Substitutions in a Minibinder Directed at Ribosome Assembly Factor Mrt4

The target is ribosome assembly factor Mrt4 from Fungi incertae sedis.

Target sequence: MPKSKRSTVVALTKTDRKGQDGKDKLIEDIRESADKYDYIWLFSVKDMRNTFLKDVRNDFKSTSRIFLGKNRVMAKALGTTEEEEYKPGVSKIANKLHKEVGLLFTNKPYDEVVDFFAKYSQPDYARSGTVATQTVSLPEGPVKRGVDPAPHNMEPLLRSLGMPTSLVNGIVTLPIPYTICKEGDTLTTNQAHLLKLFYYQLAEFRVDLLSCYHDGDVKILKEE

Starting minibinder sequence: MSYFFELFIERAKNILANMSIFQLSDEQYEEAAEKMKKILLESKDGKEMLERLEKLMEEFGFPYYATEFFLDKMEDAYEDYLSQ

Co-folded model of the target and the binder:
Amino acid sequence: MPKSKRSTVVALTKTDRKGQDGKDKLIEDIRESADKYDYIWLFSVKDMRNTFLKDVRNDFKSTSRIFLGKNRVMAKALGTTEEEEYKPGVSKIANKLHKEVGLLFTNKPYDEVVDFFAKYSQPDYARSGTVATQTVSLPEGPVKRGVDPAPHNMEPLLRSLGMPTSLVNGIVTLPIPYTICKEGDTLTTNQAHLLKLFYYQLAEFRVDLLSCYHDGDVKILKEE
Amino acid sequence: MSYFFELFIERAKNILANMSIFQLSDEQYEEAAEKMKKILLESKDGKEMLERLEKLMEEFGFPYYATEFFLDKMEDAYEDYLSQ
């Protein structure tokens, strides 16, 4: 039997007792929210960013509740069959709890929630292994990060990442233009690092609303 | 601090933010995030890291199902970091 990556008796013991108590509490809390709120939204939790948190709190804190937990436990709380469902029709959304998703319970109107998340997006740095959405090149001459010259002590890092820089009179300098990435590239770790160092945000953060339960019906907004 | 470790810290802050949306005030989140960063910097291995993170979540009053979810996500993030 393979060892847990945690490799502790405490972790295994927590799974046995605290894990079961945690599952029961999650079920209780979800059912309490199902009684309190009219709308149940399924949303994607992958790529959620901490810069989003303040806006969601300000707009949703008094009217809403979010749950992030094991999909199987959350599905059990709502009920996965018509006979077991906690509210009429809720099994239709319980059966969509797959992959990295969360539940948003709210009394906000459907269109208000859709409009909030449709407007909310933020530029973000692309990760290695993703496809570059544009070509990024730096000009010959003194190297700048935004409006500021690159600090001279950054030159060894830039060279280690593949830029052919040198110090010319203490100024980090490119002898020729340098292309960090081309549109369509699968970004390497060095390319992603350079894009971040030079403030090129080639990705976009956004919360994806997948489904909404209301009054026995489930609407699909986006397929997973 | 290496580039990959900075990405790990950023990912850890995102996981914490997702867990804390309705649980913590802005001020509580900033305090928790700074304590988490210290734990990530000081811990000698993943076992110590996860043990200290569990205590941090308890300190801020998270129910155990949220703590369990957080620790699972942090373990995945740490393993991804180590594989760099």

All structures and binding outcomes described here are computed predictions, and none comes from an experiment.

1. The first candidate combines Ile21→Trp in helix 1 of the binder with Glu79→Asp in helix 4. Ile21 rests against target Leu53, Val56 and Ile66, and its backbone hydrogen-bonds to Arg57, while Glu79 has no stable contact. Predicted binding is much weaker, so the starting design remains the current lead. No reliable binding geometry emerges. Tryptophan may be too large for the space isoleucine fills, although the two substitutions are not separated.

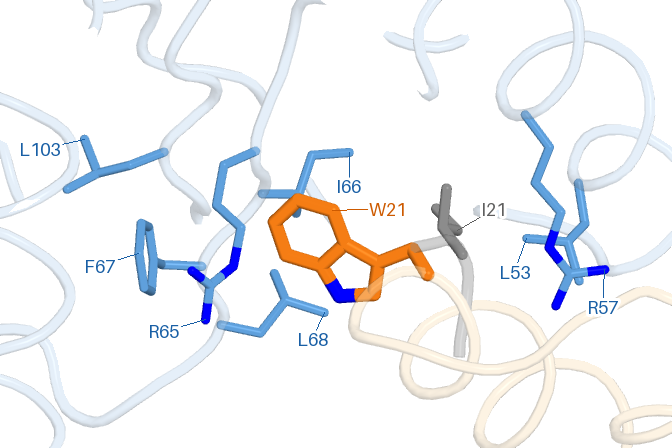
Ile21→Trp overlaid on the earlier design's pose, with the old side chain in gray, the new one in orange and target residues, including Leu53, Arg57 and Ile66, in blue. Here and below, any dashes link polar atoms that lie close in one sampled model; only those that persist from model to model count as bonds in the text.

2. Phe22→Gln replaces a helix 1 ring that lies against target Val56, Phe60, Lys61, Ser64, Arg65 and Ile66. The substitution is predicted to be harmful and is not kept. The binder cannot be placed with confidence, perhaps because a flexible, polar amide cannot reproduce the ring's broad nonpolar contact.

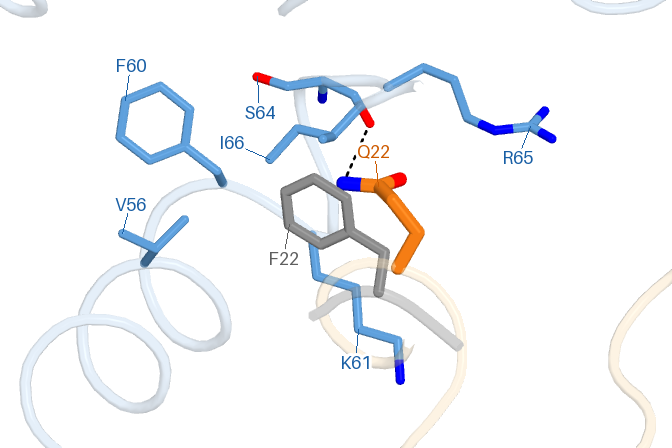
Phe22→Gln beside target Val56, Phe60, Lys61 and Ile66.

3. Phe69→Trp and Asp76→Glu both fall in helix 4, where Phe69 covers target Leu68 and Gly69 and Asp76 has no lasting partner on the target. Predicted affinity increases, and this candidate becomes the current lead. Trp69 covers the same two residues, while Glu76 lies near the like-charged target Glu100. Binder Ser20 loses a hydrogen bond to target Arg57, and binder Tyr64 loses contact with target Gly19. The broader indole may cover the target loop better, but neither substitution can be credited alone.

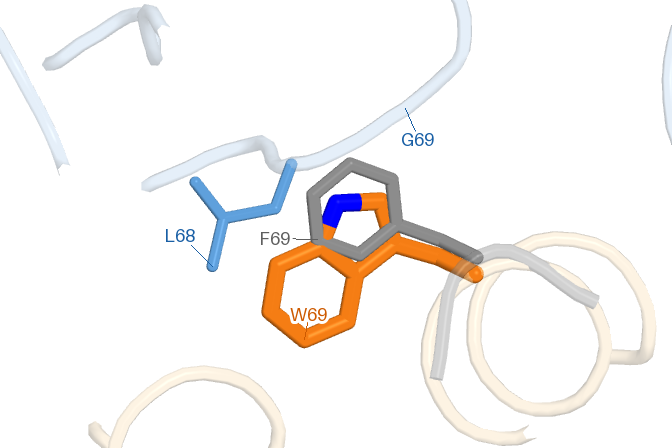
Phe69→Trp with target Leu68 and Gly69.

4. Glu75→Phe and Glu79→Ile exchange two acidic residues of helix 4 for hydrophobic ones. In the current lead, Glu75 only grazes target Val9 and Val10, and Glu79 makes no consistent contact. The pair is predicted to be severely damaging and is dropped. No dependable complex is modelled, and the sparse original contacts do not explain the loss.

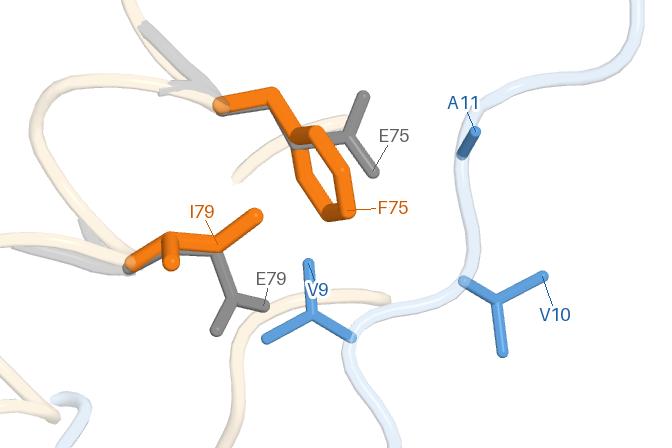
Glu75→Phe and Glu79→Ile superimposed on the earlier design's pose, with target Val9, Val10 and Ala11.

5. Tyr3→Ser in helix 1 accompanies Tyr78→Val in helix 4. Tyr3 leans on target His193, whereas Tyr78 has no regular contact with the target. Predicted affinity decreases sharply, and the current lead stands. The binder's placement becomes uncertain. Losing the ring against His193 could be responsible, as could placing valine, a poor helix former, in helix 4.

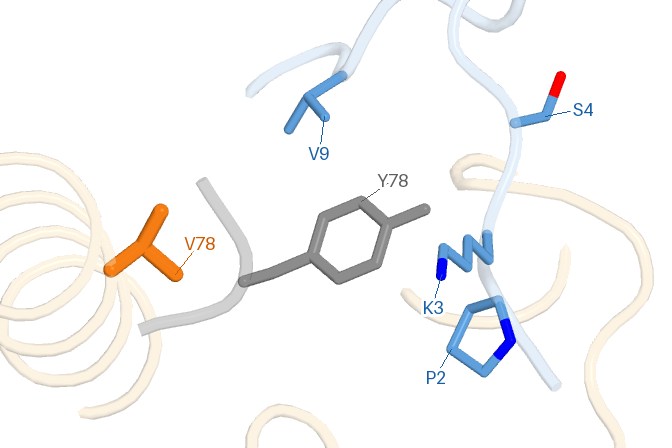
Tyr78→Val laid over the earlier design's pose, with target Pro2, Lys3, Ser4 and Val9.

6. Leu41→Pro alters a helix 2 residue that has no persistent contact with the target. The change is predicted to be very harmful, so leucine stays. The model finds no convincing bound arrangement. Proline lacks the backbone amide hydrogen that helical bonding requires, so the damage probably arises within the binder's own fold.

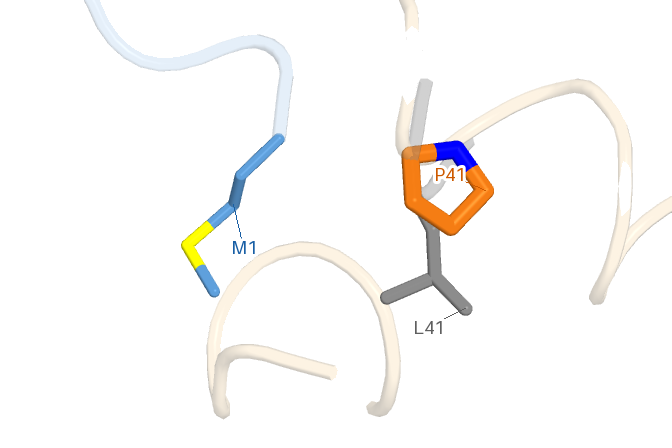
Leu41→Pro overlaid on the earlier design's pose, with target Met1.

7. Phe22→Ser removes the helix 1 ring, which in the current lead touches target Arg57, Phe60, Lys61, Ser64, Arg65 and Ile66. Predicted binding is far weaker, and the candidate is set aside. Its contacts cannot be assigned reliably, but a small hydroxyl side chain would presumably leave most of this site unfilled.

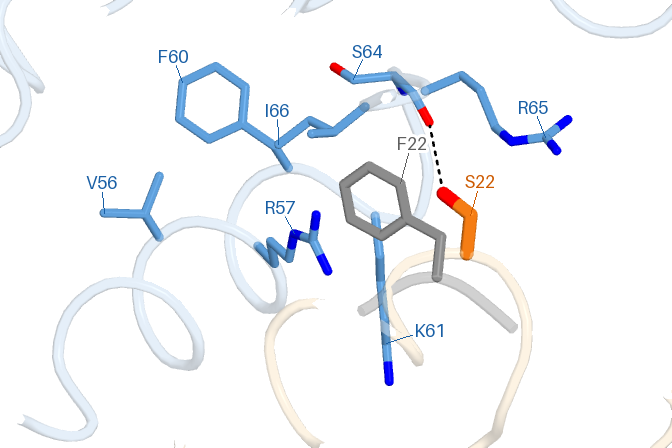
Phe22→Ser among target Arg57, Phe60, Arg65 and Ile66.

8. In helix 4, Lys73→Tyr replaces a lysine that forms a salt bridge with target Glu100. A large decrease in predicted affinity follows, and lysine is retained. No well-defined complex results. Neutral tyrosine cannot supply the charge pairing, and its introduction may also leave the repulsion between binder Glu76 and target Glu100 uncompensated.

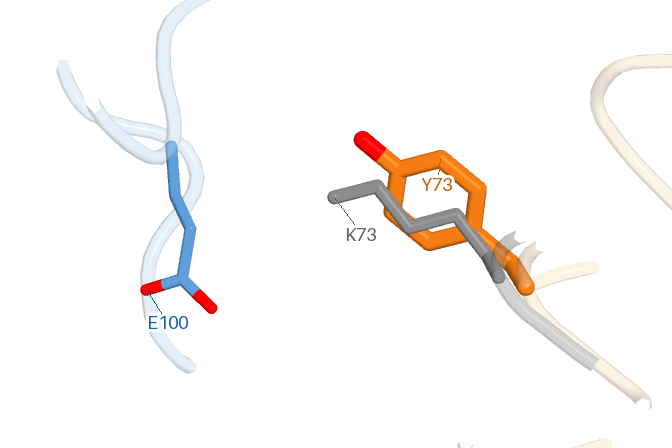
Lys73→Tyr with target Glu100.

9. This candidate pairs Phe22→Asn with Glu58→Lys. Phe22 sits in its site around target Phe60 and Ile66, while Glu58, in helix 3, just brushes target Lys18. Together they are predicted to be highly damaging, and neither is carried forward. The binding mode is unresolved. Loss of the ring is a plausible cause, and a new positive charge near target Lys18 may add to it.

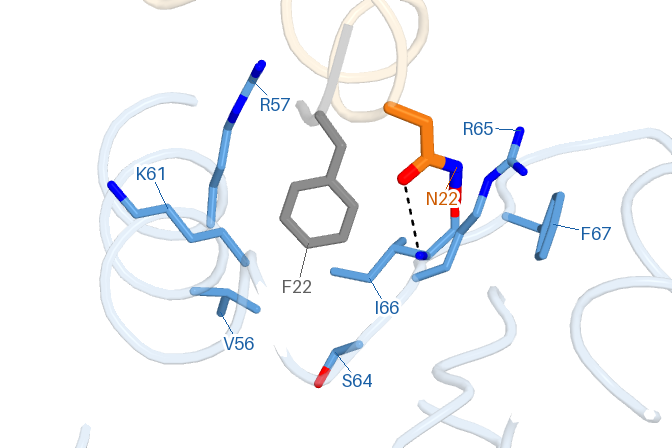
Phe22→Asn near target Val56, Arg57, Arg65 and Ile66.

10. Glu75→Ala shortens the helix 4 glutamate that makes only glancing contact with target Val9 and Val10. The substitution is predicted to be advantageous and joins Trp69 and Glu76 in the current lead. Ala75 has no stable target contact in this model, so new packing does not explain the gain. Alanine's strong preference for helices may instead steady this part of the binder.

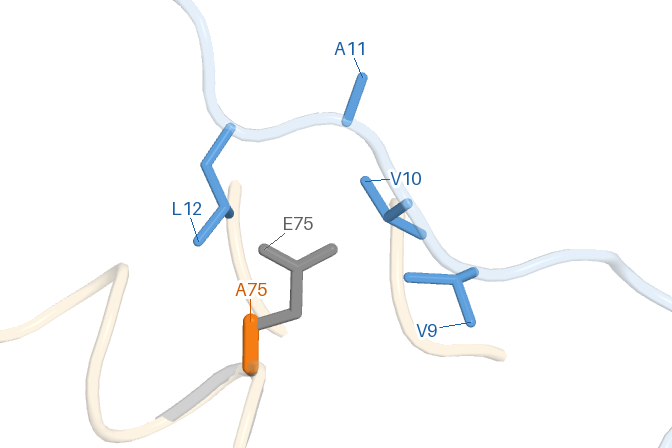
Glu75→Ala alongside target Val9, Val10, Ala11 and Leu12.

11. Tyr64→Asp exchanges a helix 4 ring that lies along target Lys14 and Lys18 for a short acidic side chain. Predicted binding is much weaker, leaving the current lead unchanged. Asp64 scarcely reaches Lys18, and binder Glu54 loses its salt bridge to that lysine. Contact between the ring and the lysines' hydrocarbon stems seems to matter more here than a complementary charge.

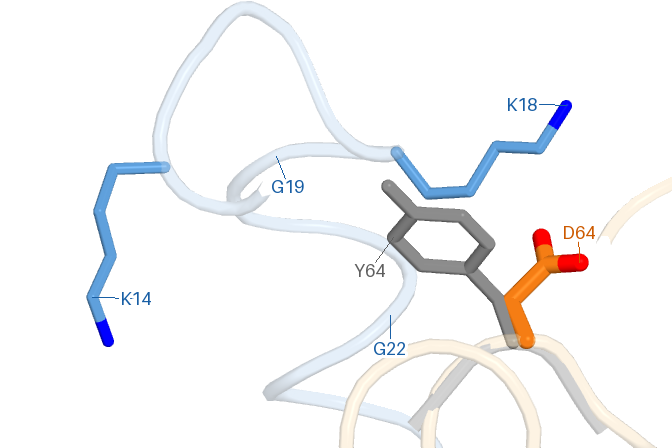
Tyr64→Asp with target Lys14, Lys18, Gly19 and Gly22.

12. Glu68→Val, also in helix 4, replaces the salt-bridge partner of target Lys70. It is predicted to be strongly harmful and is discarded. The binder no longer adopts a trustworthy position. The missing charge may contribute, but so may the poor fit of a β-branched, nonpolar residue at this helical site.

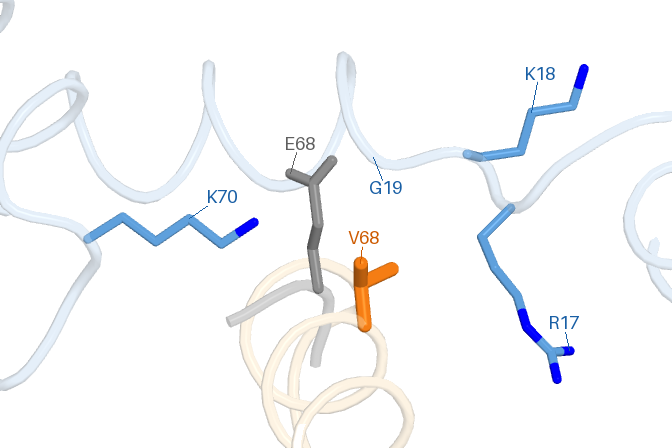
Glu68→Val with target Arg17, Lys18, Gly19 and Lys70.

13. Phe22→Trp is combined with Asp45→Glu. Phe22 contacts target Arg57, Phe60, Lys61 and Ser64 through Ile66, whereas Asp45, in a binder loop, has no settled contact. Predicted affinity decreases, and the current lead is kept. Trp22 preserves most of the packing and hydrogen-bonds to the backbone of target Ser64, and Glu45 meets target Ser4. However, target Arg57 loses both its contact with the ring and its hydrogen bond to the backbone of binder Ile21, and binder Ala17 parts from target Leu53. The larger ring may displace helix 1, though its effect is not isolated.

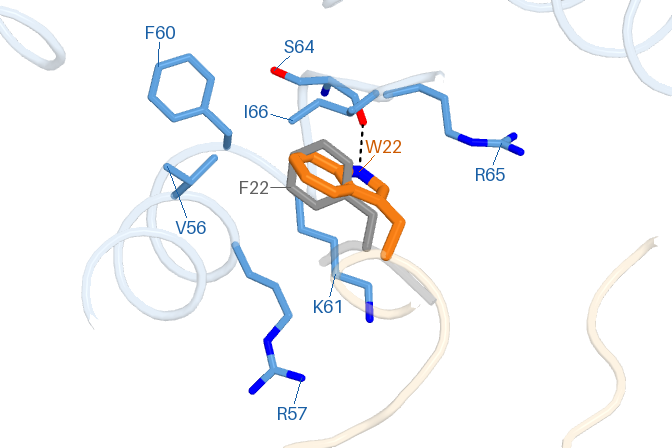
Phe22→Trp among target Arg57, Phe60, Ser64 and Ile66.

14. Phe22→Asn is next made alone, replacing the same ring beside target Phe60 and Ile66. The substitution is predicted to be severely damaging and is not adopted. Again no credible complex forms. Asparagine therefore suffices for a large predicted loss without Glu58→Lys, probably because it is too short and polar for the site.

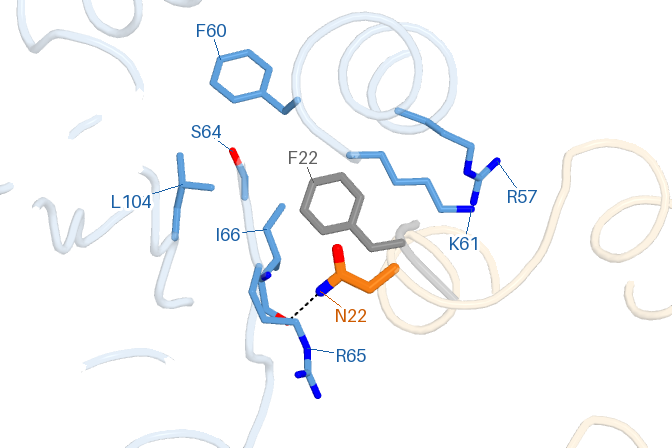
Phe22→Asn with target Arg57, Phe60, Ile66 and Leu104.

15. Phe22→Gln is repeated on the current lead, where the ring spans target residues from Arg57 to Ile66. Here predicted binding is far weaker, and phenylalanine remains. Gln22 touches only target Arg65 and Ile66, and the binder shifts on the target. Taken with the serine, asparagine and tryptophan candidates, this suggests that the site favors a nonpolar ring of phenylalanine's size.

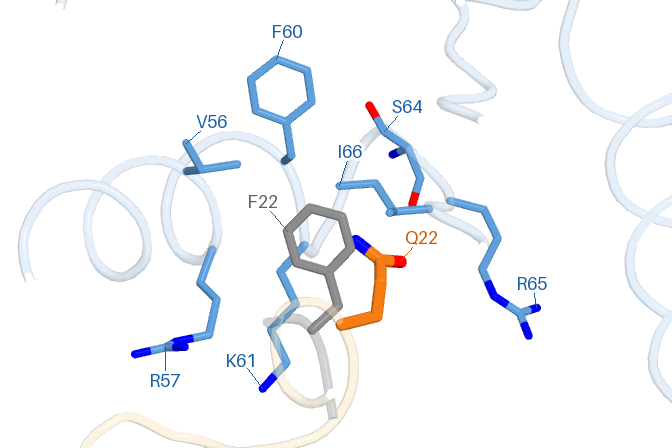
Phe22→Gln with target Arg57, Phe60, Arg65 and Ile66.

16. Leu82→Asp introduces a charge near the end of helix 4, where leucine has no sustained contact with the target. The change is predicted to be harmful and is left out. Asp82 makes only marginal contact with target Met1 and Lys5, which does not account for the result. Aspartate's low helix propensity is one possible cause.

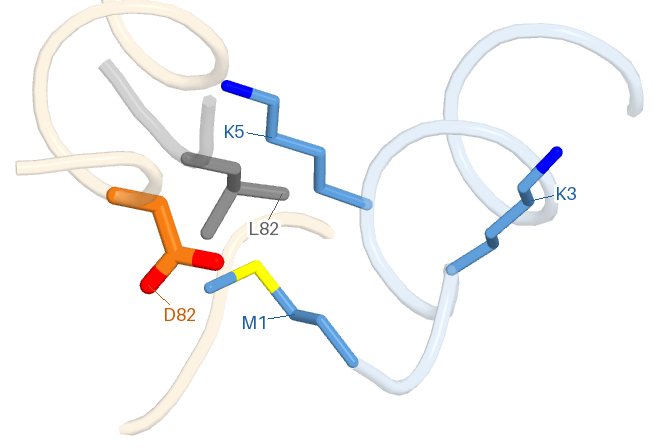
Leu82→Asp near target Met1, Lys3 and Lys5.

17. Asn18→Leu replaces a polar helix 1 residue that rests on target Met48. Predicted affinity increases greatly, and the candidate becomes the current lead. Leu18 contacts target Val45, Met48, Leu53 and Leu68, a hydrophobic cluster that probably accepts leucine more readily than an amide of similar size. The gain comes despite the loss of two contacts, binder Ala17 with target Leu53 and binder Glu68 with target Lys70. The loss of that salt bridge alone may therefore not explain the Glu68→Val result.

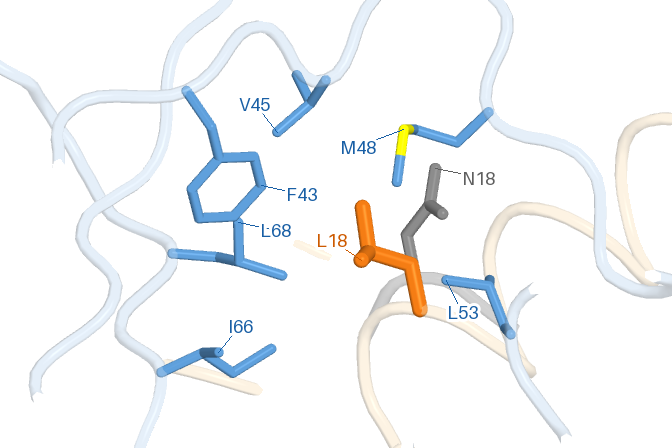
Asn18→Leu among target Val45, Met48, Leu53 and Leu68.

Candidate 17 is the best design overall. It carries Asn18→Leu, Phe69→Trp, Glu75→Ala and Asp76→Glu, its interface is modelled with confidence, and its predicted binding is much stronger than that of the starting design.

Final sequence: MSYFFELFIERAKNILALMSIFQLSDEQYEEAAEKMKKILLESKDGKEMLERLEKLMEEFGFPYYATEWFLDKMAEAYEDYLSQ

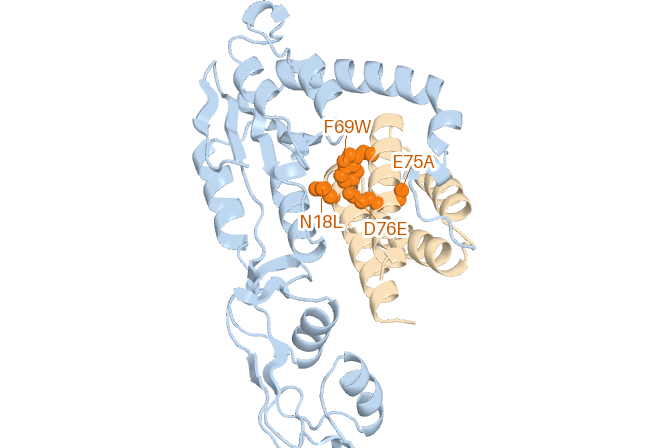
The whole final complex, with the target in pale blue, the binder in pale orange and the side chains that differ from the start as orange spheres.

The predictions favor a binder whose helix 1 presents closely fitted hydrophobic side chains: leucine at 18 against the target cluster around Met48 and Leu68, isoleucine at 21 against Leu53, Val56 and Ile66, and phenylalanine at 22 beside Phe60. Polar contacts border this core, with target Arg57 engaging binder Asp26 and the backbones of Ile21 and Leu24. Farther along, binder Tyr3 meets target His193.

On helix 4, the predictions favor tyrosine at 64 against target Lys18, lysine at 73 opposite target Glu100, and tryptophan at 69 over target Leu68 and Gly69, the last assessed only together with Glu76. They also prefer glutamate to valine at 68 and alanine to glutamate at 75. They disfavor polar replacements at 22, aspartate at 64 and, on the evidence of paired substitutions, tryptophan at 21 or 22. Residues ill suited to helices, such as proline at 41 or aspartate at 82, are predicted to weaken binding even where the original side chain has no stable contact with the target.